Antibody variants against Mailhella TonB

The target is the energy transducer TonB from Mailhella: MEKAEKGRESEVLAVLLQAVEKHKRYPRQGRRSGAEGTCTLMVQVGGDGRVVSCTLAKVSGRSVLDAAAKRLGEKLVGLDVGSSGALKVLIPVHYRLTDR

The starting antibody Fv, numbered sequentially along each chain, is: VH: QVQLVESGGGVVRPGRSLRLSCAASGFTFRYYSMNWVRQAPGKGLEWVAYISYNSGYTYYRDSVKGRFTISRDDSKNTLYLQMNSLRTEDTAVYYCARQSPGLSGGLPPITALDVWGLGTTVTVSS VL: DIVMTQSPLSLSVTPGEPASISCRSSQSLLDSNGFIFLDWYLQKPGHSPQLLIYLASNRFSGVPDRFSGSGSGTEYTLKISRVEAEDVGVYYCMQHGSDTYTFGQGTKLEIK

Every statement about binding rests on a predicted score for the interface, and the structures too are computed rather than measured.

The first candidate changes heavy Tyr50 to Arg, heavy Tyr53 to Lys and light Phe35 to Tyr. Originally, heavy Tyr50 hydrogen-bonds to target His94, heavy Tyr53 lies against target Leu17 and Pro92, and light Phe35 meets target Met42 and Ala57. The result is a large predicted loss. No reliable pose emerges, although trading two contacting rings for flexible, charged side chains is a plausible cause.

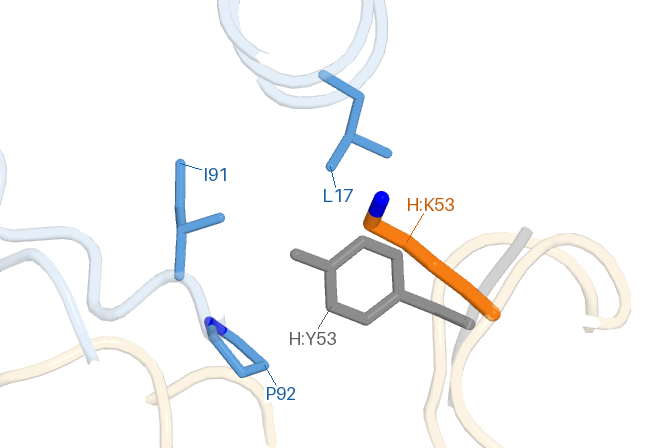
Heavy Tyr53 to Lys is overlaid on the starting pose, with the old side chain gray, the new one orange and target Leu17, Ile91 and Pro92 blue. Each close-up shows one of several predicted models, with close polar atoms joined by dashes; some don't hold up in repeat predictions, and the text doesn't count them.

Heavy Tyr53 to Lys is next paired with heavy Leu103 to Val, in CDR-H3, where the leucine rests on target Glu9, Val12, Leu13 and Val89. This candidate is a far poorer predicted binder than the start, and its placement is uncertain. Lysine's charge and valine's shorter reach may both suit these largely nonpolar surfaces poorly.

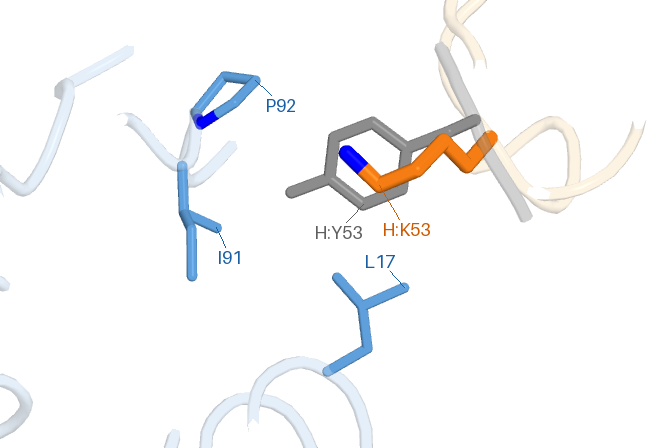
Heavy Tyr53 to Lys is overlaid on the starting pose beside target Leu17, Ile91 and Pro92.

The third candidate combines heavy Tyr31 to His, Tyr53 to Ala and Thr58 to Val with light Asp99 to Gly. Heavy Tyr31 covers target Ser10, Leu13 and Leu17, the heavy Thr58 backbone hydrogen-bonds to target Arg96, and light Asp99 bonds to target Thr38. It is far inferior by the score. Its contacts are unresolved, but shrinking both tyrosines could uncover the target helix around Leu17.

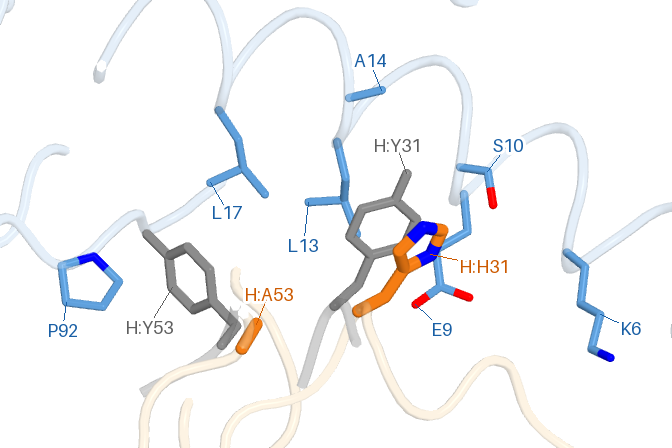
Heavy Tyr31 to His and Tyr53 to Ala are overlaid on the starting pose near target Ser10, Leu13, Leu17 and Pro92.

Another candidate changes heavy Gly105 to Asp, light Phe37 to Asn and light Asp99 to Ile. The glycine grazes target Ala86 and Leu87, the phenylalanine contacts target Ala57 and Lys58, and the aspartate bonds to target Thr38. The set is predicted to be very harmful and gives no dependable pose. The missing ring may contribute, as may isoleucine's inability to form a side-chain hydrogen bond.

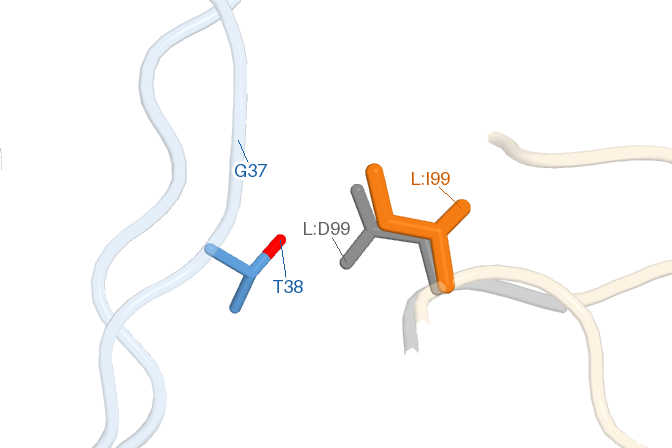
Light Asp99 to Ile is overlaid on the starting pose beside target Gly37 and Thr38.

The fifth candidate changes heavy Tyr57 to Ser, Leu103 to Phe and Thr111 to Phe. The tyrosine hydrogen-bonds to target Lys24 and Arg100 and contacts His94 and Arg96, the leucine bridges target helix and strand, and the threonine touches target Leu90. This is a predicted gain, and the candidate replaces the start as the parent sequence for further substitutions. Heavy Ser57 contacts target His94 and bonds to target Asp99, heavy Phe103 adds target Leu87, and heavy Phe111 spans target Leu90 and Pro92. A backbone hydrogen bond forms between heavy Pro101 and target Leu90, while heavy Tyr59 loses its bond to target His94. Fuller coverage of the nonpolar strand may explain the gain, though no single substitution can be credited.

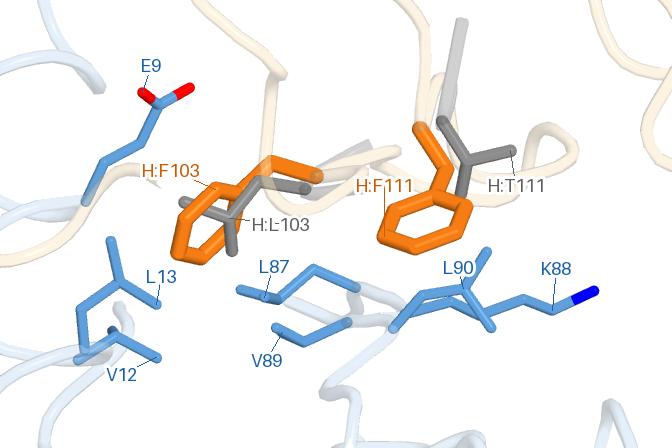
Heavy Leu103 to Phe and Thr111 to Phe appear with target Val12, Leu13, Leu87, Val89 and Leu90.

On this parent, heavy Ser100 to Thr and Pro101 to Lys accompany light Asp31 to Glu and Asn58 to Asp. The proline contacts target Leu13 as well as Leu90, and the aspartate meets target Lys58 and bonds to the Val59 backbone; the other two lack consistent contacts. The combination is predicted to destabilize the complex greatly. Its geometry is uncertain, but lysine may loosen the loop and bring charge against target Leu13.

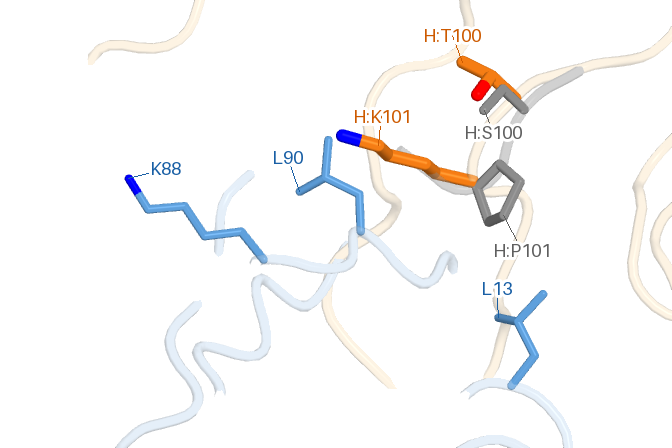
Heavy Pro101 to Lys and Ser100 to Thr are overlaid on the parent pose near target Leu13, Lys88 and Leu90.

Heavy Pro101 to Leu and Phe103 to Leu alter two residues that both touch target Leu13. A large predicted loss follows, with no trustworthy pose. Both replacements are nonpolar, so hydrophobicity alone seems insufficient. Proline's constraint on the backbone may matter, although this pair does not isolate it.

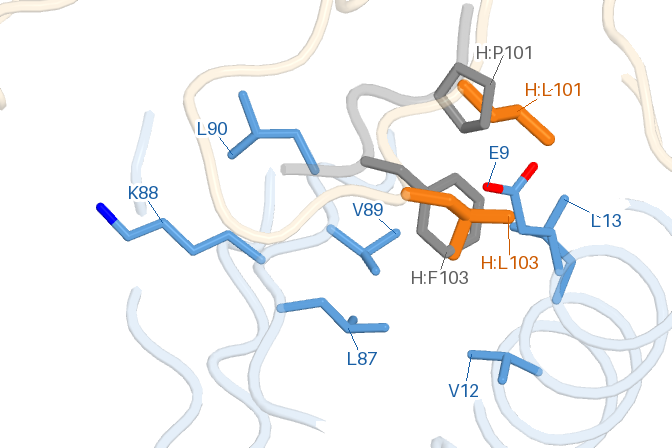
Heavy Phe103 to Leu and Pro101 to Leu appear with target Val12, Leu13, Val89 and Leu90.

The eighth candidate carries heavy Tyr53 to Met and Leu107 to Tyr with light His96 to Tyr and Gly97 to Trp. Heavy Tyr53 contacts target Leu17, Ile91 and Pro92, heavy Leu107 brushes target Lys88, light His96 has no regular partner, and the light Gly97 backbone bonds to target Lys58. By the score it is far inferior, and its contacts cannot be assigned. Losing the tyrosine ring or crowding the glycine site could be responsible.

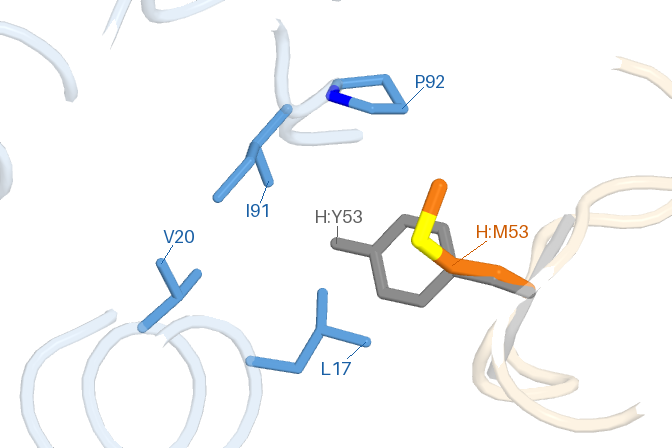
Heavy Tyr53 to Met is shown with target Leu17, Val20, Ile91 and Pro92.

Heavy Tyr50 to Arg, Tyr53 to Leu, Ser57 to Asp and Phe103 to Leu come next. The first three parent residues hydrogen-bond to target His94, the Pro92 backbone and Asp99, respectively, while the phenylalanine contacts target Val12, Val89 and their neighbours. The candidate is a much poorer predicted binder. No pose is convincing, but two tyrosine rings are gone and the new aspartate may repel target Asp99.

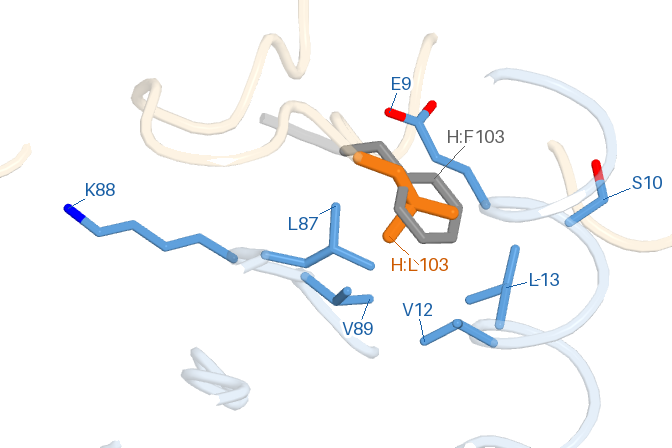
Heavy Phe103 to Leu is shown with target Glu9, Val12, Leu13, Leu87 and Val89.

The tenth candidate joins heavy Tyr50 to Ser and Gly102 to Val with light Phe35 to Val and Phe37 to Tyr. The tyrosine engages target His94, the glycine skims target Lys88 to Leu90, and the phenylalanines meet target Ala57 and Lys58. These substitutions are predicted to be very harmful together and leave the binding mode undefined. Smaller side chains at heavy 50 and light 35 may leave gaps, while heavy Val102 may crowd the target strand.

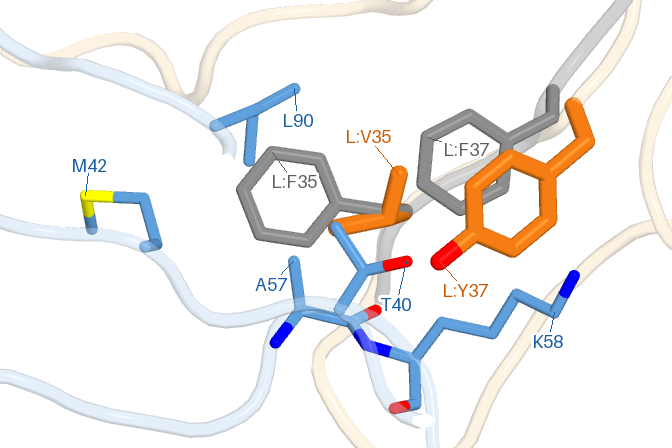
Light Phe37 to Tyr and Phe35 to Val are overlaid on the parent pose near target Met42, Ala57, Lys58 and Leu90.

Heavy Ser57 to Glu is tested alone, replacing a residue that touches target His94 and bonds to target Asp99. The candidate is inferior by the score. Glutamate keeps the histidine contact but loses the hydrogen bond, probably because its carboxylate cannot donate one and carries the same charge as the aspartate.

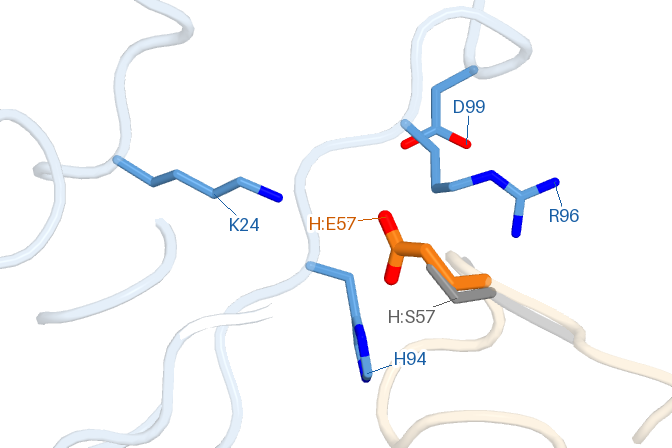
Heavy Ser57 to Glu appears with target Lys24, His94, Arg96 and Asp99.

The twelfth candidate changes heavy Tyr59 to Glu and Ser104 to Glu. The tyrosine lies against target Arg96, and the serine backbone pairs with that of target Lys88. The predicted loss is large, and no clear pose remains. Placing acids near basic target residues appears insufficient here, perhaps because ring packing and loop shape matter more.

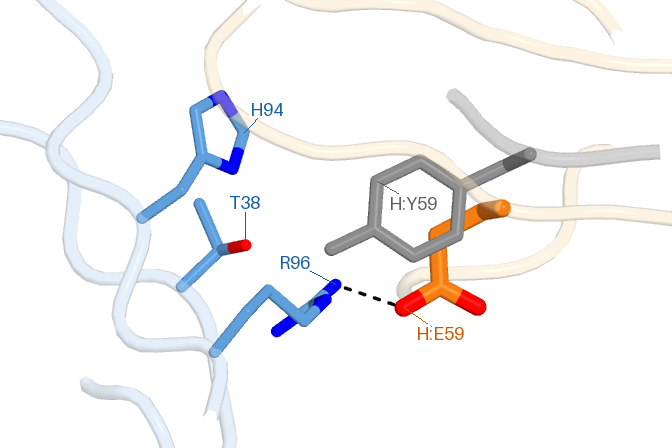
Heavy Tyr59 to Glu appears with target Thr38, His94 and Arg96.

Light Asp31 to Glu, on its own, lengthens a CDR-L1 residue that contacts target Lys58 and bonds to the Val59 backbone. The substitution is predicted to be helpful and enters the parent sequence. Glutamate stays against the lysine but drops the hydrogen bond; light Phe35 gains contact with target Leu90, and light Asn33 stops packing against target Leu56. The longer acid may sit more comfortably beside the lysine, though the contacts do not clearly explain the gain.

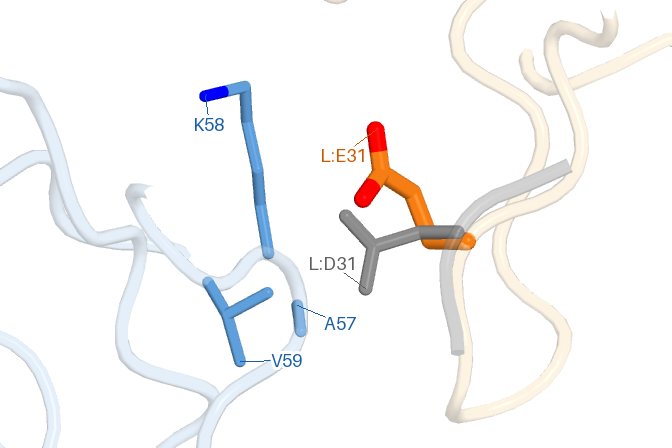
Light Asp31 to Glu is shown with target Ala57, Lys58 and Val59.

The next candidate changes heavy Gly56 to Ser, Thr58 to Val, Tyr59 to Trp and Pro109 to Tyr. The first two lightly touch target Asp99 and Arg96, respectively, the tyrosine bonds to target Thr38, and the proline rests on target Lys88 and Leu90. The set is predicted to destabilize the complex severely. With no reliable pose, the lost hydroxyl and the bulk replacing proline are only possible explanations.

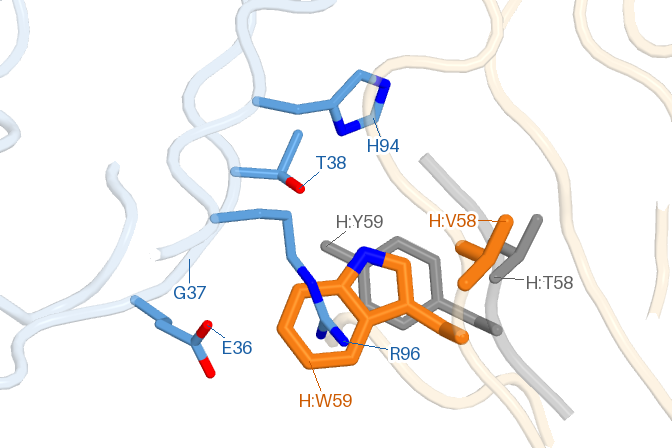
Heavy Tyr59 to Trp and Thr58 to Val appear with target Thr38, His94 and Arg96.

Heavy Thr28 to Tyr, Tyr53 to Leu and Ser104 to Trp are combined with light Gly97 to Tyr. The threonine bonds to target Ser10, the tyrosine covers target Leu17, Ile91 and Pro92, the serine grazes target Ala86 to Lys88, and the glycine backbone bonds to target Lys58. This candidate is far inferior by the score and cannot be placed with confidence. Three small residues become aromatic, which may overcrowd the interface, and the heavy 53 ring is again removed.

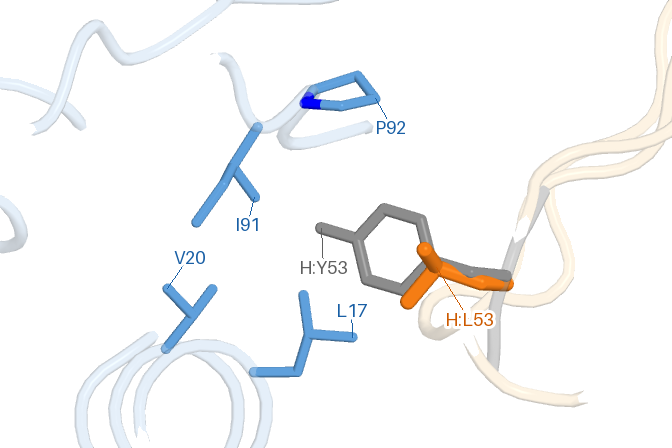
Heavy Tyr53 to Leu is overlaid on the parent pose beside target Leu17, Val20, Ile91 and Pro92.

The sixteenth candidate changes heavy Leu107 to Gly and light Ser32 to Pro, at residues in marginal contact with target Lys88 and Val59, respectively. It is a better predicted binder and becomes the parent sequence. Heavy Gly107 remains peripheral, whereas light Pro32 settles against target Val59 and light Glu31 bonds to that valine's backbone. Heavy Asn54 loses a hydrogen bond to target Glu21. Proline may add nonpolar contact and steady CDR-L1, but its effect is not separated from the glycine's.

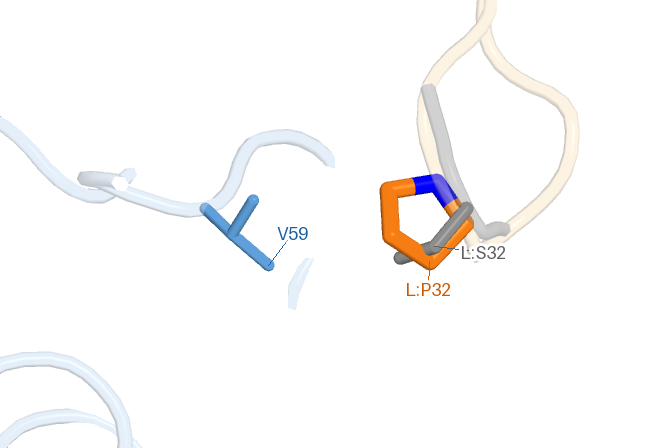
Light Ser32 to Pro is shown with target Val59.

Heavy Gly56 to Ser, Phe103 to Leu and Gly105 to Ser are then combined with light His96 to Ile. Heavy Gly56 has no persistent contact, heavy Phe103 meets target Glu9, Val12, Leu13, Leu87 and Val89, heavy Gly105 skims target Ala86 and Leu87, and light His96 brushes target Lys58. The set is predicted to stabilize the complex and is kept. Leucine retains the phenylalanine's partners, the serines add none, and isoleucine has no lasting target contact. Heavy Tyr53 and Pro101 lose their bonds to the target backbone, so the contacts do not explain the gain. The result does suggest that earlier losses involving heavy Phe103 to Leu owe more to the accompanying substitutions.

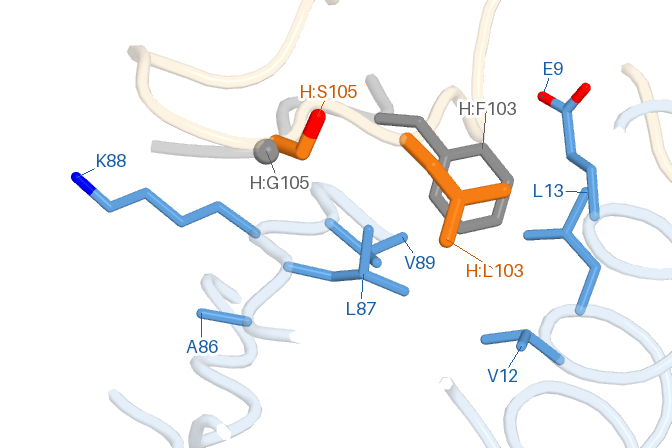
Heavy Phe103 to Leu and Gly105 to Ser appear with target Val12, Leu13, Ala86, Leu87 and Val89.

This candidate is the best of the series, far superior to the start by the score, and has a confidently modelled interface: VH: QVQLVESGGGVVRPGRSLRLSCAASGFTFRYYSMNWVRQAPGKGLEWVAYISYNSSSTYYRDSVKGRFTISRDDSKNTLYLQMNSLRTEDTAVYYCARQSPGLSSGGPPIFALDVWGLGTTVTVSS VL: DIVMTQSPLSLSVTPGEPASISCRSSQSLLEPNGFIFLDWYLQKPGHSPQLLIYLASNRFSGVPDRFSGSGSGTEYTLKISRVEAEDVGVYYCMQIGSDTYTFGQGTKLEIK

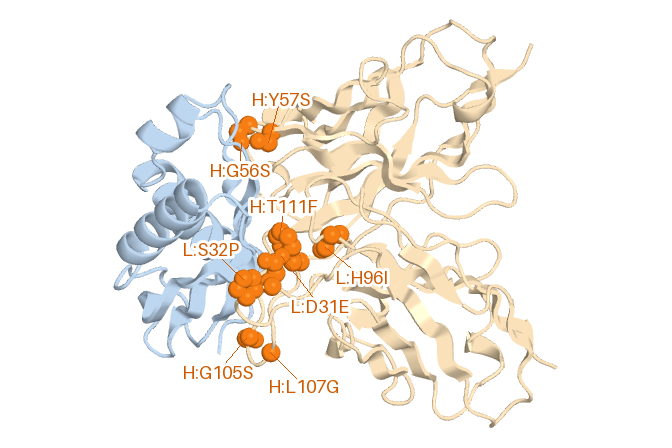
The whole final complex shows the target in pale blue, the binder in pale orange and side chains differing from the start as orange spheres.

The predictions favor nonpolar coverage of the target helix around Leu13 and Leu17 and of the strand from Leu87 to Pro92. Heavy Tyr31 and Tyr53, leucine or phenylalanine at heavy 103, and heavy Pro109 and Phe111 supply it. Heavy Tyr50 and Tyr59 combine ring contacts with hydrogen bonds to target His94 and Thr38, and light Asp99 also bonds to that threonine. Around target Ala57 to Val59, the favored arrangement is light Glu31 and Pro32 alongside the rings of light Phe35 and Phe37.

The predictions argue against an acid at heavy 57, near target Asp99, where serine is preferred. Every candidate replacing heavy Tyr50, Tyr53, Tyr59 or Pro101, or light Phe37, also shows a large predicted loss, as does each placing an aromatic residue at light Gly97. Those substitutions always come with others, so their individual costs are uncertain, but the predictions favor keeping these rings and leaving that glycine small.